Fitting an antibody to a DUF3850 domain-containing protein

This site on a DUF3850 domain-containing protein mixes glutamates and basic residues with aromatic and aliphatic side chains, spread across strands, loops and helical surface. A binder must cover the nonpolar parts while compensating polar groups for the water they lose.

Target sequence: MEHFLKIQPQYFEEVRNGNKSFEIRKNDRDFKVGDTLYLQEYNPLAQEYTGEVVKREITYITNYAQQENYIVMAIV

Starting antibody variable domains: VH: QVQLVQSGAEVKKPGSSVKVSCKASGYTFAFSSMHWVRQAPGQGLEWIGVIRVLAGDTAYNQKFKGRATITADKSTSTAYMELSSLRSEDTAVYYCARLEAYSRRTPEYSAVWGQGTLVTVSS VL: QIQLTQSPSSLSASVGDRVTITCSASSSINIIYWYQQKPGKAPKAWIYKTSNLASGVPSRFSGSGSGTDYTLTISSLQPEDFATYYCQQKSEDYLTFGGGTKVEIK

Backbone model:
Amino acid sequence: MEHFLKIQPQYFEEVRNGNKSFEIRKNDRDFKVGDTLYLQEYNPLAQEYTGEVVKREITYITNYAQQENYIVMAIV
Amino acid sequence: QVQLVQSGAEVKKPGSSVKVSCKASGYTFAFSSMHWVRQAPGQGLEWIGVIRVLAGDTAYNQKFKGRATITADKSTSTAYMELSSLRSEDTAVYYCARLEAYSRRTPEYSAVWGQGTLVTVSS
Amino acid sequence: QIQLTQSPSSLSASVGDRVTITCSASSSINIIYWYQQKPGKAPKAWIYKTSNLASGVPSRFSGSGSGTDYTLTISSLQPEDFATYYCQQKSEDYLTFGGGTKVEIK
């Protein structure tokens, strides 16, 4: 399944350069291992997408030690 | 360079539909949004709607909701705007526009408009 | 939806004059965009993110503002500045344009 997510510019850069290989999200989209994430750079102050996108695959999911209804997704 | 090339002028009768095309080049079409804007003779700019090409979702000016349909074909890098139930007041130049220009990786602003398509609605 | 009101709707000024165009939003916004349009032509990007000049825009142009009130200023009007100027805002994916300000050279 494909998911299209907003990501703020500072976090986008860390995912793009490989420093950040995870996403922490409210589990409101039925995320599953093997699903595709399109992380779309979004500037919330300007209220606009920048046109930059990274594509990742979910490889692992856990809710261990998370706030209620939050998950950690490992991505590649 | 970024270019938006629109289909040619059209003359339509009231009650019919028109579909304007906008072929994009010079950037990754699938990762951007495409806006549609019109301008009646001697009037200002009026936003019709937008498509986010990657996800395929759309938003419309309420004035046009139900009459305007915006689509995109990723394989041809072409966006479309169809306006149905045409009236004489729909006579205007219709523009496509890429209005998302700024990113940290390419900070130069690059908003680009198509050349415009004149749609004339007359009996 | 946010409405943008431009003032004045038209103006006439002499070469060398300082010209100020205003754009007022019906509720607070963060960023404004400005476009220049000459007769028979598509609009051109002019000022983005309130105060940044688009490529090729002369330094006599400037933009400023915050909240509901934004301005485009031409410090010394030149004959080539004859055009209509539009402000534009974006909220999520929804756009609004101002009504335009036509600048005429005496």

The structures and the effects of each substitution are computed rather than measured. Numbering is sequential along each chain. Antibody residues are marked heavy-chain or light-chain, and unmarked residues belong to the target. Each design modifies the baseline, the best sequence so far.

We begin with heavy-chain arginine 104 to threonine and light-chain glutamate 92 to phenylalanine. The arginine rests against Pro9; the glutamate pairs with Lys6 and hydrogen-bonds to Tyr42 and Gln47. Relative to the baseline, predicted association weakens. No reliable binding geometry emerges, but losing the salt bridge is a plausible cost.

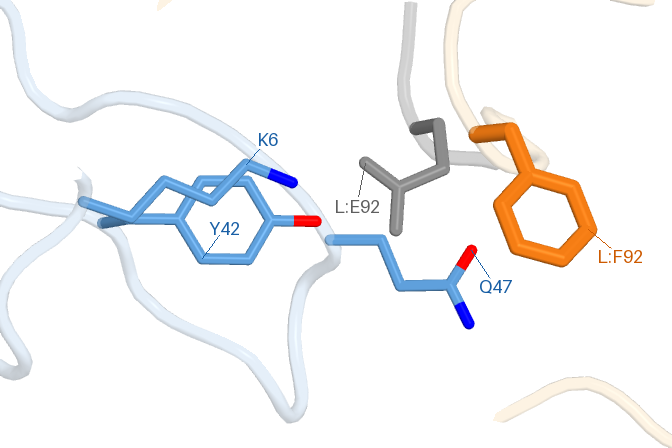
Light-chain glutamate 92 to phenylalanine is overlaid on the earlier pose, with the old side chain gray, the new orange, and target Lys6, Tyr42 and Gln47 blue. Dashes in these pictures mark polar contacts in a single prediction; some don't hold up in repeat predictions, and the text doesn't count them.

Next come heavy-chain serine 103 to tyrosine and light-chain tyrosine 33 to arginine, replacing hydrogen-bond partners of Glu52 and Glu48, respectively. If tested, this design should come out behind the baseline. Its placement is uncertain, though tyrosine may be too bulky for the serine's position.

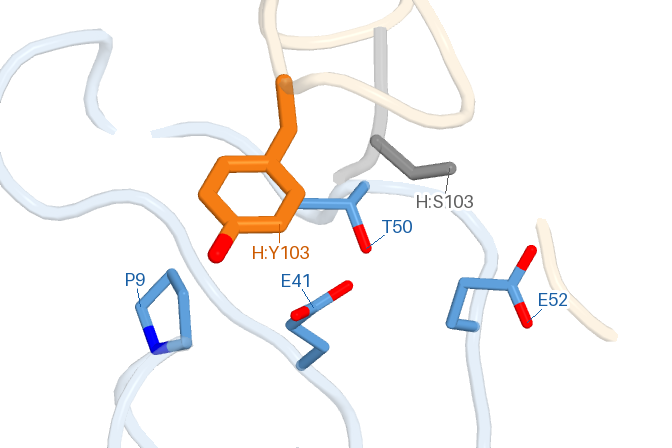
Heavy-chain serine 103 to tyrosine appears with Pro9, Glu41, Thr50 and Glu52.

Light-chain tyrosine 33 to arginine now accompanies heavy-chain glutamate 100 to threonine, where the glutamate lies against Tyr49. The pair seems favorable to predicted binding and enters the baseline. The threonine meets Thr50, and heavy-chain Ala101 gains a backbone-to-backbone hydrogen bond with Tyr49, although some hydrogen bonds elsewhere disappear. The arginine has no consistent partner. A more positive binder may suit the nearby glutamates, but neither substitution is isolated.

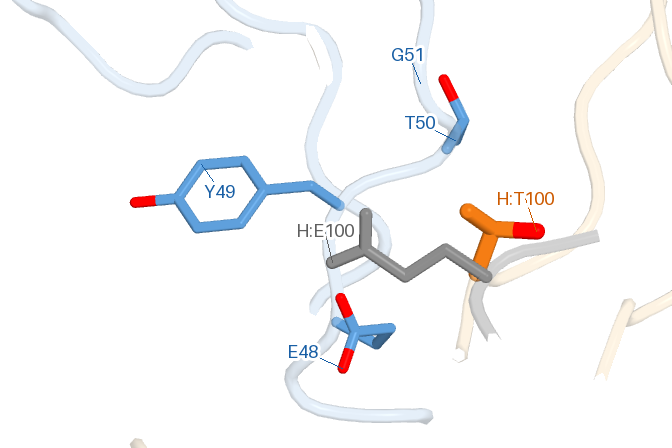
Heavy-chain glutamate 100 to threonine appears with Glu48, Tyr49 and Thr50.

Consider heavy-chain leucine 54 to tyrosine with heavy-chain arginine 104 to histidine. The leucine nestles among Phe4, Tyr38, Gln40 and Val53, while the arginine now touches Glu13. Modelled association weakens greatly against the baseline. With no dependable structure, crowding at the leucine's patch remains a guess.

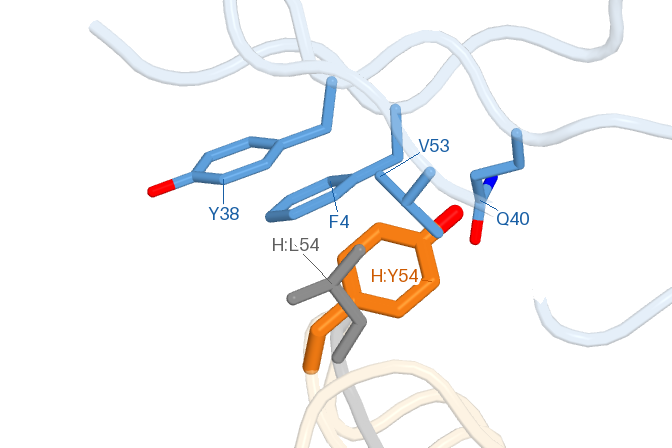
Heavy-chain leucine 54 to tyrosine is overlaid on the earlier pose beside Phe4, Tyr38 and Val53.

Heavy-chain alanine 55 to leucine and light-chain asparagine 30 to leucine alter, respectively, a contact with Phe4 and a hydrogen bond to the Leu45 backbone. This design is expected to fall far behind the baseline. Its contacts are unresolved, but leucine needs more room than alanine and lacks asparagine's hydrogen-bonding amide.

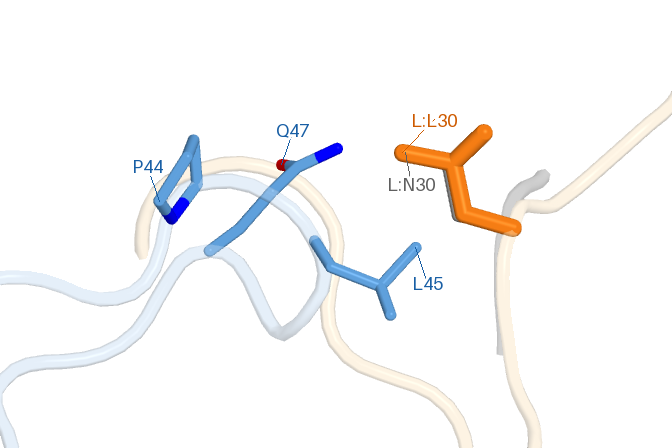
Light-chain asparagine 30 to leucine appears with Pro44, Leu45 and Gln47.

Heavy-chain arginine 105 to phenylalanine comes with heavy-chain tyrosine 109 to valine. The arginine sits against the like-charged Arg16, and the tyrosine against Ala46. The pair seems strongly unfavorable to predicted binding. No clear pose results; any relief of charge repulsion is apparently outweighed.

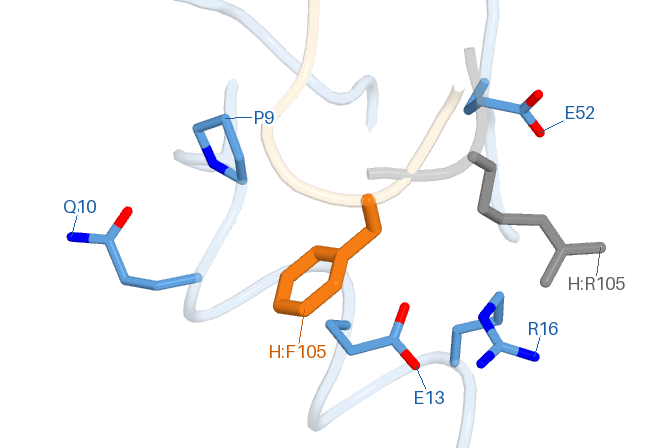
Heavy-chain arginine 105 to phenylalanine is overlaid on the earlier pose near Glu13, Arg16 and Glu52.

Take heavy-chain phenylalanine 31 to alanine and heavy-chain serine 32 to tyrosine. The phenylalanine leans on Val53, and the serine grazes Gly51. Relative to the baseline, computed association is much weaker. The geometry is unsettled, but the changes may remove useful nonpolar contact while adding bulk where space is short.

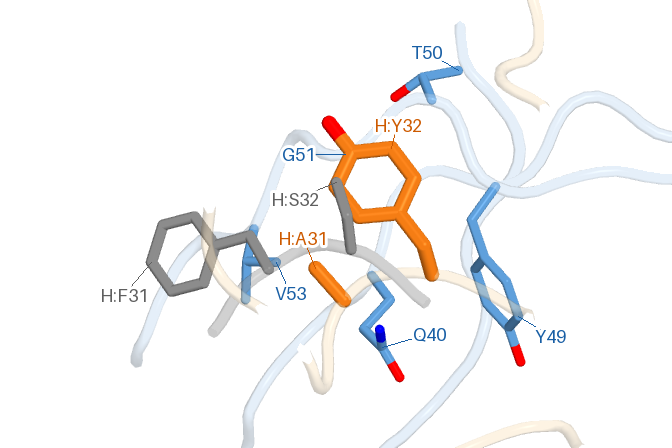
Heavy-chain phenylalanine 31 to alanine and heavy-chain serine 32 to tyrosine appear with Gly51 and Val53.

Another design combines heavy-chain phenylalanine 31 to isoleucine, light-chain isoleucine 31 to tyrosine and light-chain lysine 90 to asparagine. The phenylalanine touches Val53, the isoleucine touches Leu45 and Ala46, and the lysine engages Glu48 and the Gln47 backbone. If tested, it should trail the baseline. No trustworthy pose is available, though neutral asparagine cannot preserve the Glu48 salt bridge.

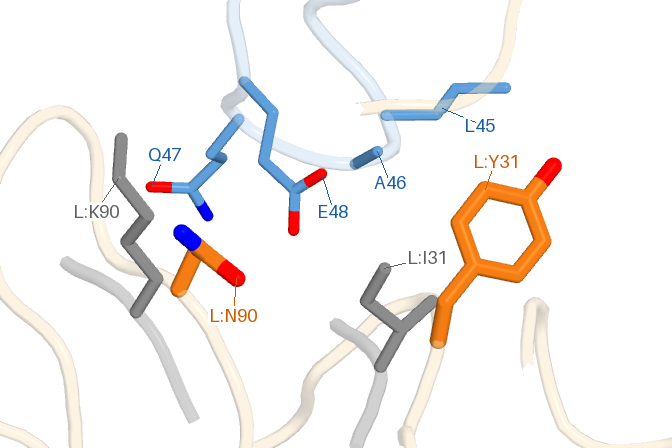
Light-chain lysine 90 to asparagine and light-chain isoleucine 31 to tyrosine appear with Leu45 through Glu48.

Heavy-chain alanine 101 to valine joins light-chain asparagine 30 to glycine and light-chain isoleucine 31 to tyrosine. The alanine fits against Asn43 and Glu48 while bonding to Tyr49; the others contact the Leu45 and Ala46 loop. The combination seems very unfavorable to modelled binding. The arrangement is uncertain, but a branched valine might obstruct the close backbone approach.

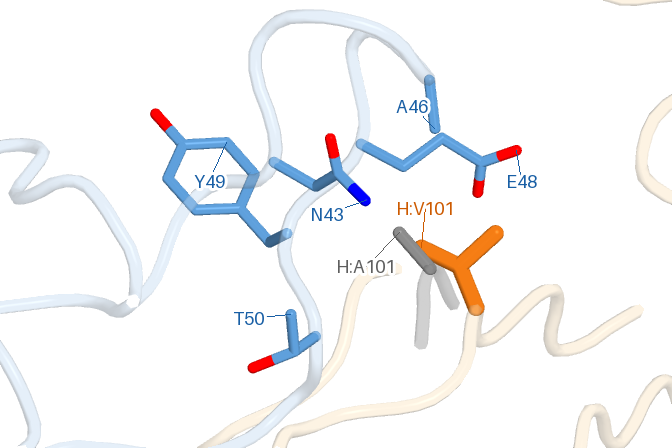
Heavy-chain alanine 101 to valine appears with Asn43, Glu48 and Tyr49.

Now take three heavy-chain substitutions: phenylalanine 31 to lysine, alanine 55 to tryptophan and tyrosine 109 to valine. The original residues touch Val53, Phe4 and Ala46, respectively. Predicted association drops far below the baseline, without a reliable pose. Several nonpolar contacts change together, so the cause cannot be assigned.

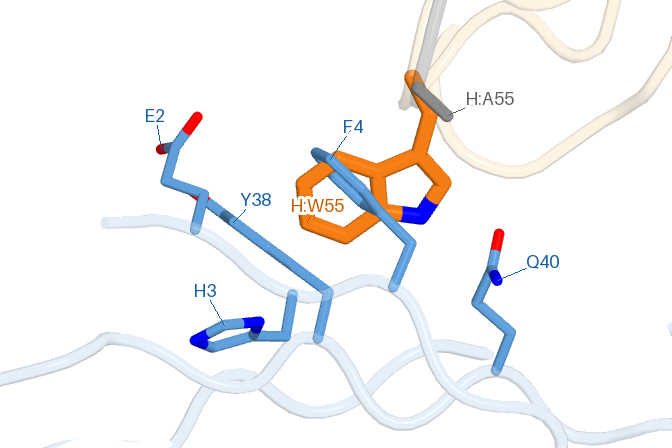
Heavy-chain alanine 55 to tryptophan is overlaid on the earlier pose near Phe4, Tyr38 and Gln40.

Heavy-chain serine 33 to arginine and heavy-chain arginine 98 to histidine replace residues that only brush Tyr49 and Gly51, respectively. This design is expected to come out ahead, and it becomes the baseline. The pose shifts, and the new arginine lies against Tyr49 and hydrogen-bonds to it and Gln40, while the histidine has no stable contact. Arginine's longer reach is a plausible explanation, though the pair shares the credit.

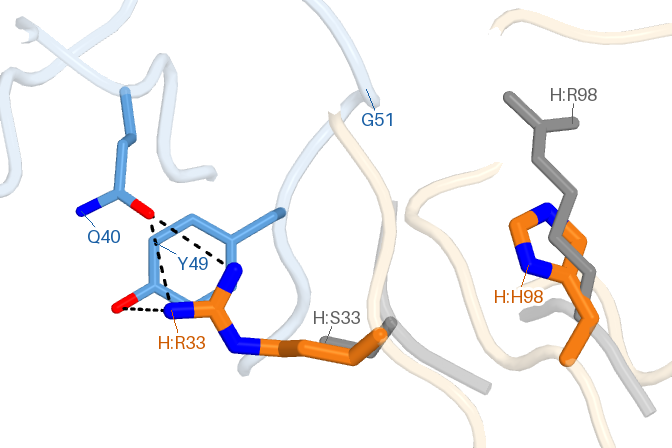
Heavy-chain serine 33 to arginine and heavy-chain arginine 98 to histidine appear with Gln40, Tyr49 and Gly51.

The next heavy-chain substitutions are arginine 33 to threonine, arginine 104 to lysine and arginine 105 to serine. The first arginine bonds to Gln40 and Tyr49, the second now pairs with Glu13 and Glu41, and the third skims Asn43 and Leu45. The set seems highly unfavorable to predicted binding. Threonine still touches Tyr49 but loses the hydrogen bonds, lysine keeps only Glu13, and serine finds no partner. Arginine's broad guanidinium group probably links partners that these replacements cannot.

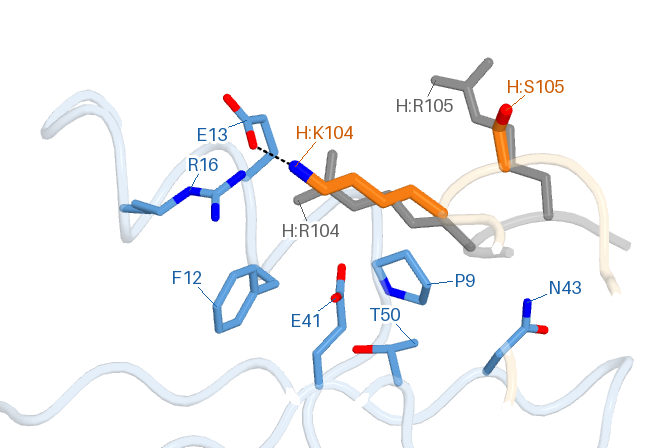
Heavy-chain arginine 104 to lysine and heavy-chain arginine 105 to serine appear with Glu13, Glu41 and Asn43.

Also in the heavy chain, consider histidine 98 to arginine, leucine 99 to phenylalanine and tyrosine 102 to proline. Of the old residues, only the leucine reaches the target, grazing Glu48. Predicted association strengthens, and this design becomes the baseline. The new residues make only glancing contacts, while heavy-chain Thr100 and heavy-chain Ser103 settle against Thr50. Direct contacts explain little; the substitutions may instead shape the loop, since proline restricts backbone motion.

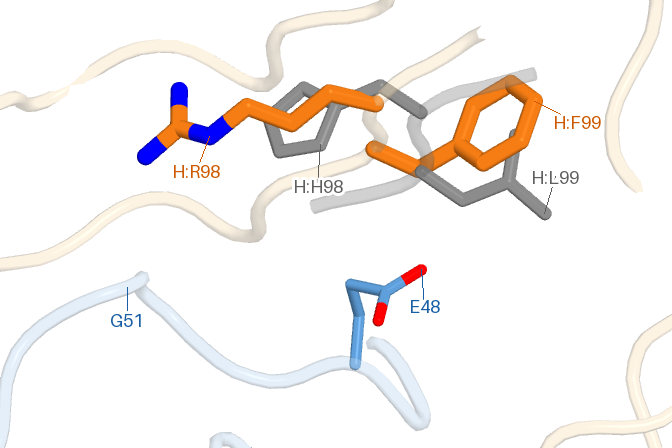
Heavy-chain leucine 99 to phenylalanine and heavy-chain histidine 98 to arginine appear with Glu48 and Gly51.

Heavy-chain proline 107 to arginine accompanies light-chain isoleucine 31 to tyrosine. The proline has no regular partner, whereas the isoleucine contacts Ala46 and Gln47. If tested, this design should finish behind the baseline. The arginine stays unengaged, the tyrosine meets Leu45 and Gln47, and light-chain Lys49 loses contact with Ala46. Poorer coverage of Ala46 may be the cost.

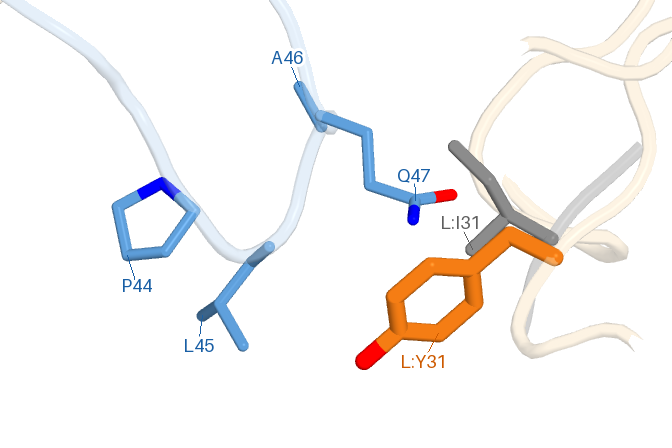
Light-chain isoleucine 31 to tyrosine appears with Leu45, Ala46 and Gln47.

Heavy-chain alanine 55 to serine and heavy-chain alanine 101 to proline change the neighbor of Phe4 and the backbone partner of Tyr49. They seem strongly unfavorable to computed binding. Serine still touches Phe4, and proline meets Glu48 and Thr50, but the backbone bond disappears, the pose shifts, and heavy-chain Arg33 loses its hydrogen bonds. Proline's lack of an amide hydrogen is a likely contributor.

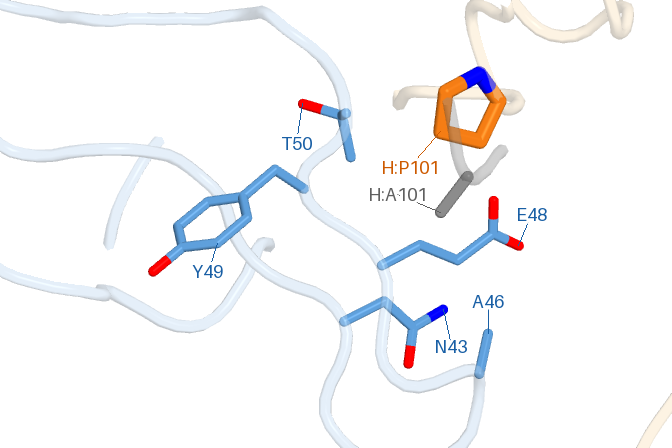
Heavy-chain alanine 101 to proline appears with Glu48, Tyr49 and Thr50.

The heavy-chain substitutions phenylalanine 31 to tryptophan, threonine 100 to tyrosine and arginine 105 to isoleucine come together. The phenylalanine touches Val53, the threonine touches Thr50, and the arginine now pairs with Glu13, Glu41 and Glu52. Relative to the baseline, predicted association weakens. Tryptophan adds contact with Tyr38 and tyrosine with Gly51, but the salt bridges vanish and heavy-chain Leu54 leaves Gln40 and Val53. Those losses probably outweigh the added aromatic surface.

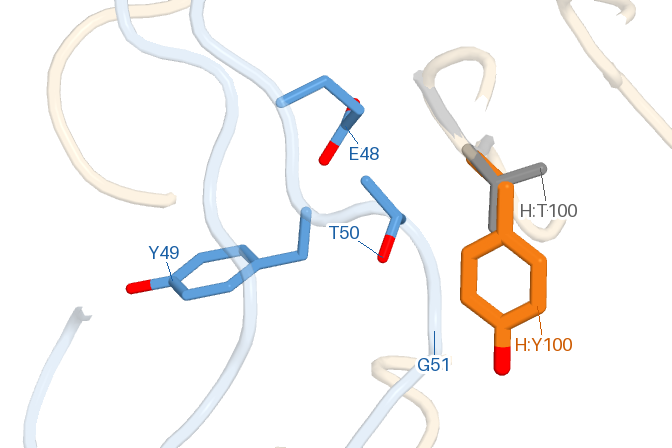
Heavy-chain threonine 100 to tyrosine appears with Tyr49, Thr50 and Gly51.

The best design overall differs from the start by heavy-chain Arg33, Phe99, Thr100 and Pro102, plus light-chain Arg33. Its predicted binding is far better than the start's, with moderate confidence in the modelled interface.

Its sequence: VH: QVQLVQSGAEVKKPGSSVKVSCKASGYTFAFSRMHWVRQAPGQGLEWIGVIRVLAGDTAYNQKFKGRATITADKSTSTAYMELSSLRSEDTAVYYCARFTAPSRRTPEYSAVWGQGTLVTVSS VL: QIQLTQSPSSLSASVGDRVTITCSASSSINIIRWYQQKPGKAPKAWIYKTSNLASGVPSRFSGSGSGTDYTLTISSLQPEDFATYYCQQKSEDYLTFGGGTKVEIK

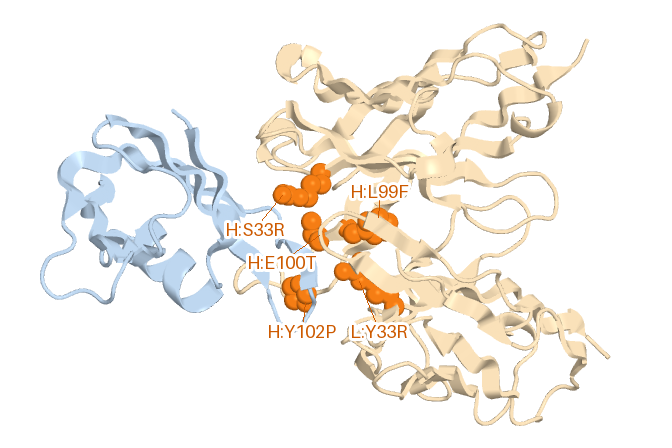
The final complex shows the target in pale blue, the binder in pale orange, and side chains differing from the start as orange spheres.

The predictions favor positive side chains facing the target's glutamates: light-chain Arg33 and Lys90 at target Glu48, and heavy-chain Arg105 among target Glu13, Glu41 and Glu52. Light-chain Glu92 complements target Lys6. They also favor a long hydrogen-bond donor at heavy-chain 33 for Gln40 and Tyr49, and a small residue with a free backbone amide at heavy-chain 101. Nonpolar contact comes from heavy-chain Phe31, Leu54 and Ala55 on the target's Phe4 and Val53 patch, and from light-chain Ile31 at target Ala46.

The predictions discourage extra bulk at heavy-chain 54 and 55 or light-chain 31, valine or proline at heavy-chain 101, and removal of paired charges. Because every design changes several residues, each of these preferences remains an inference.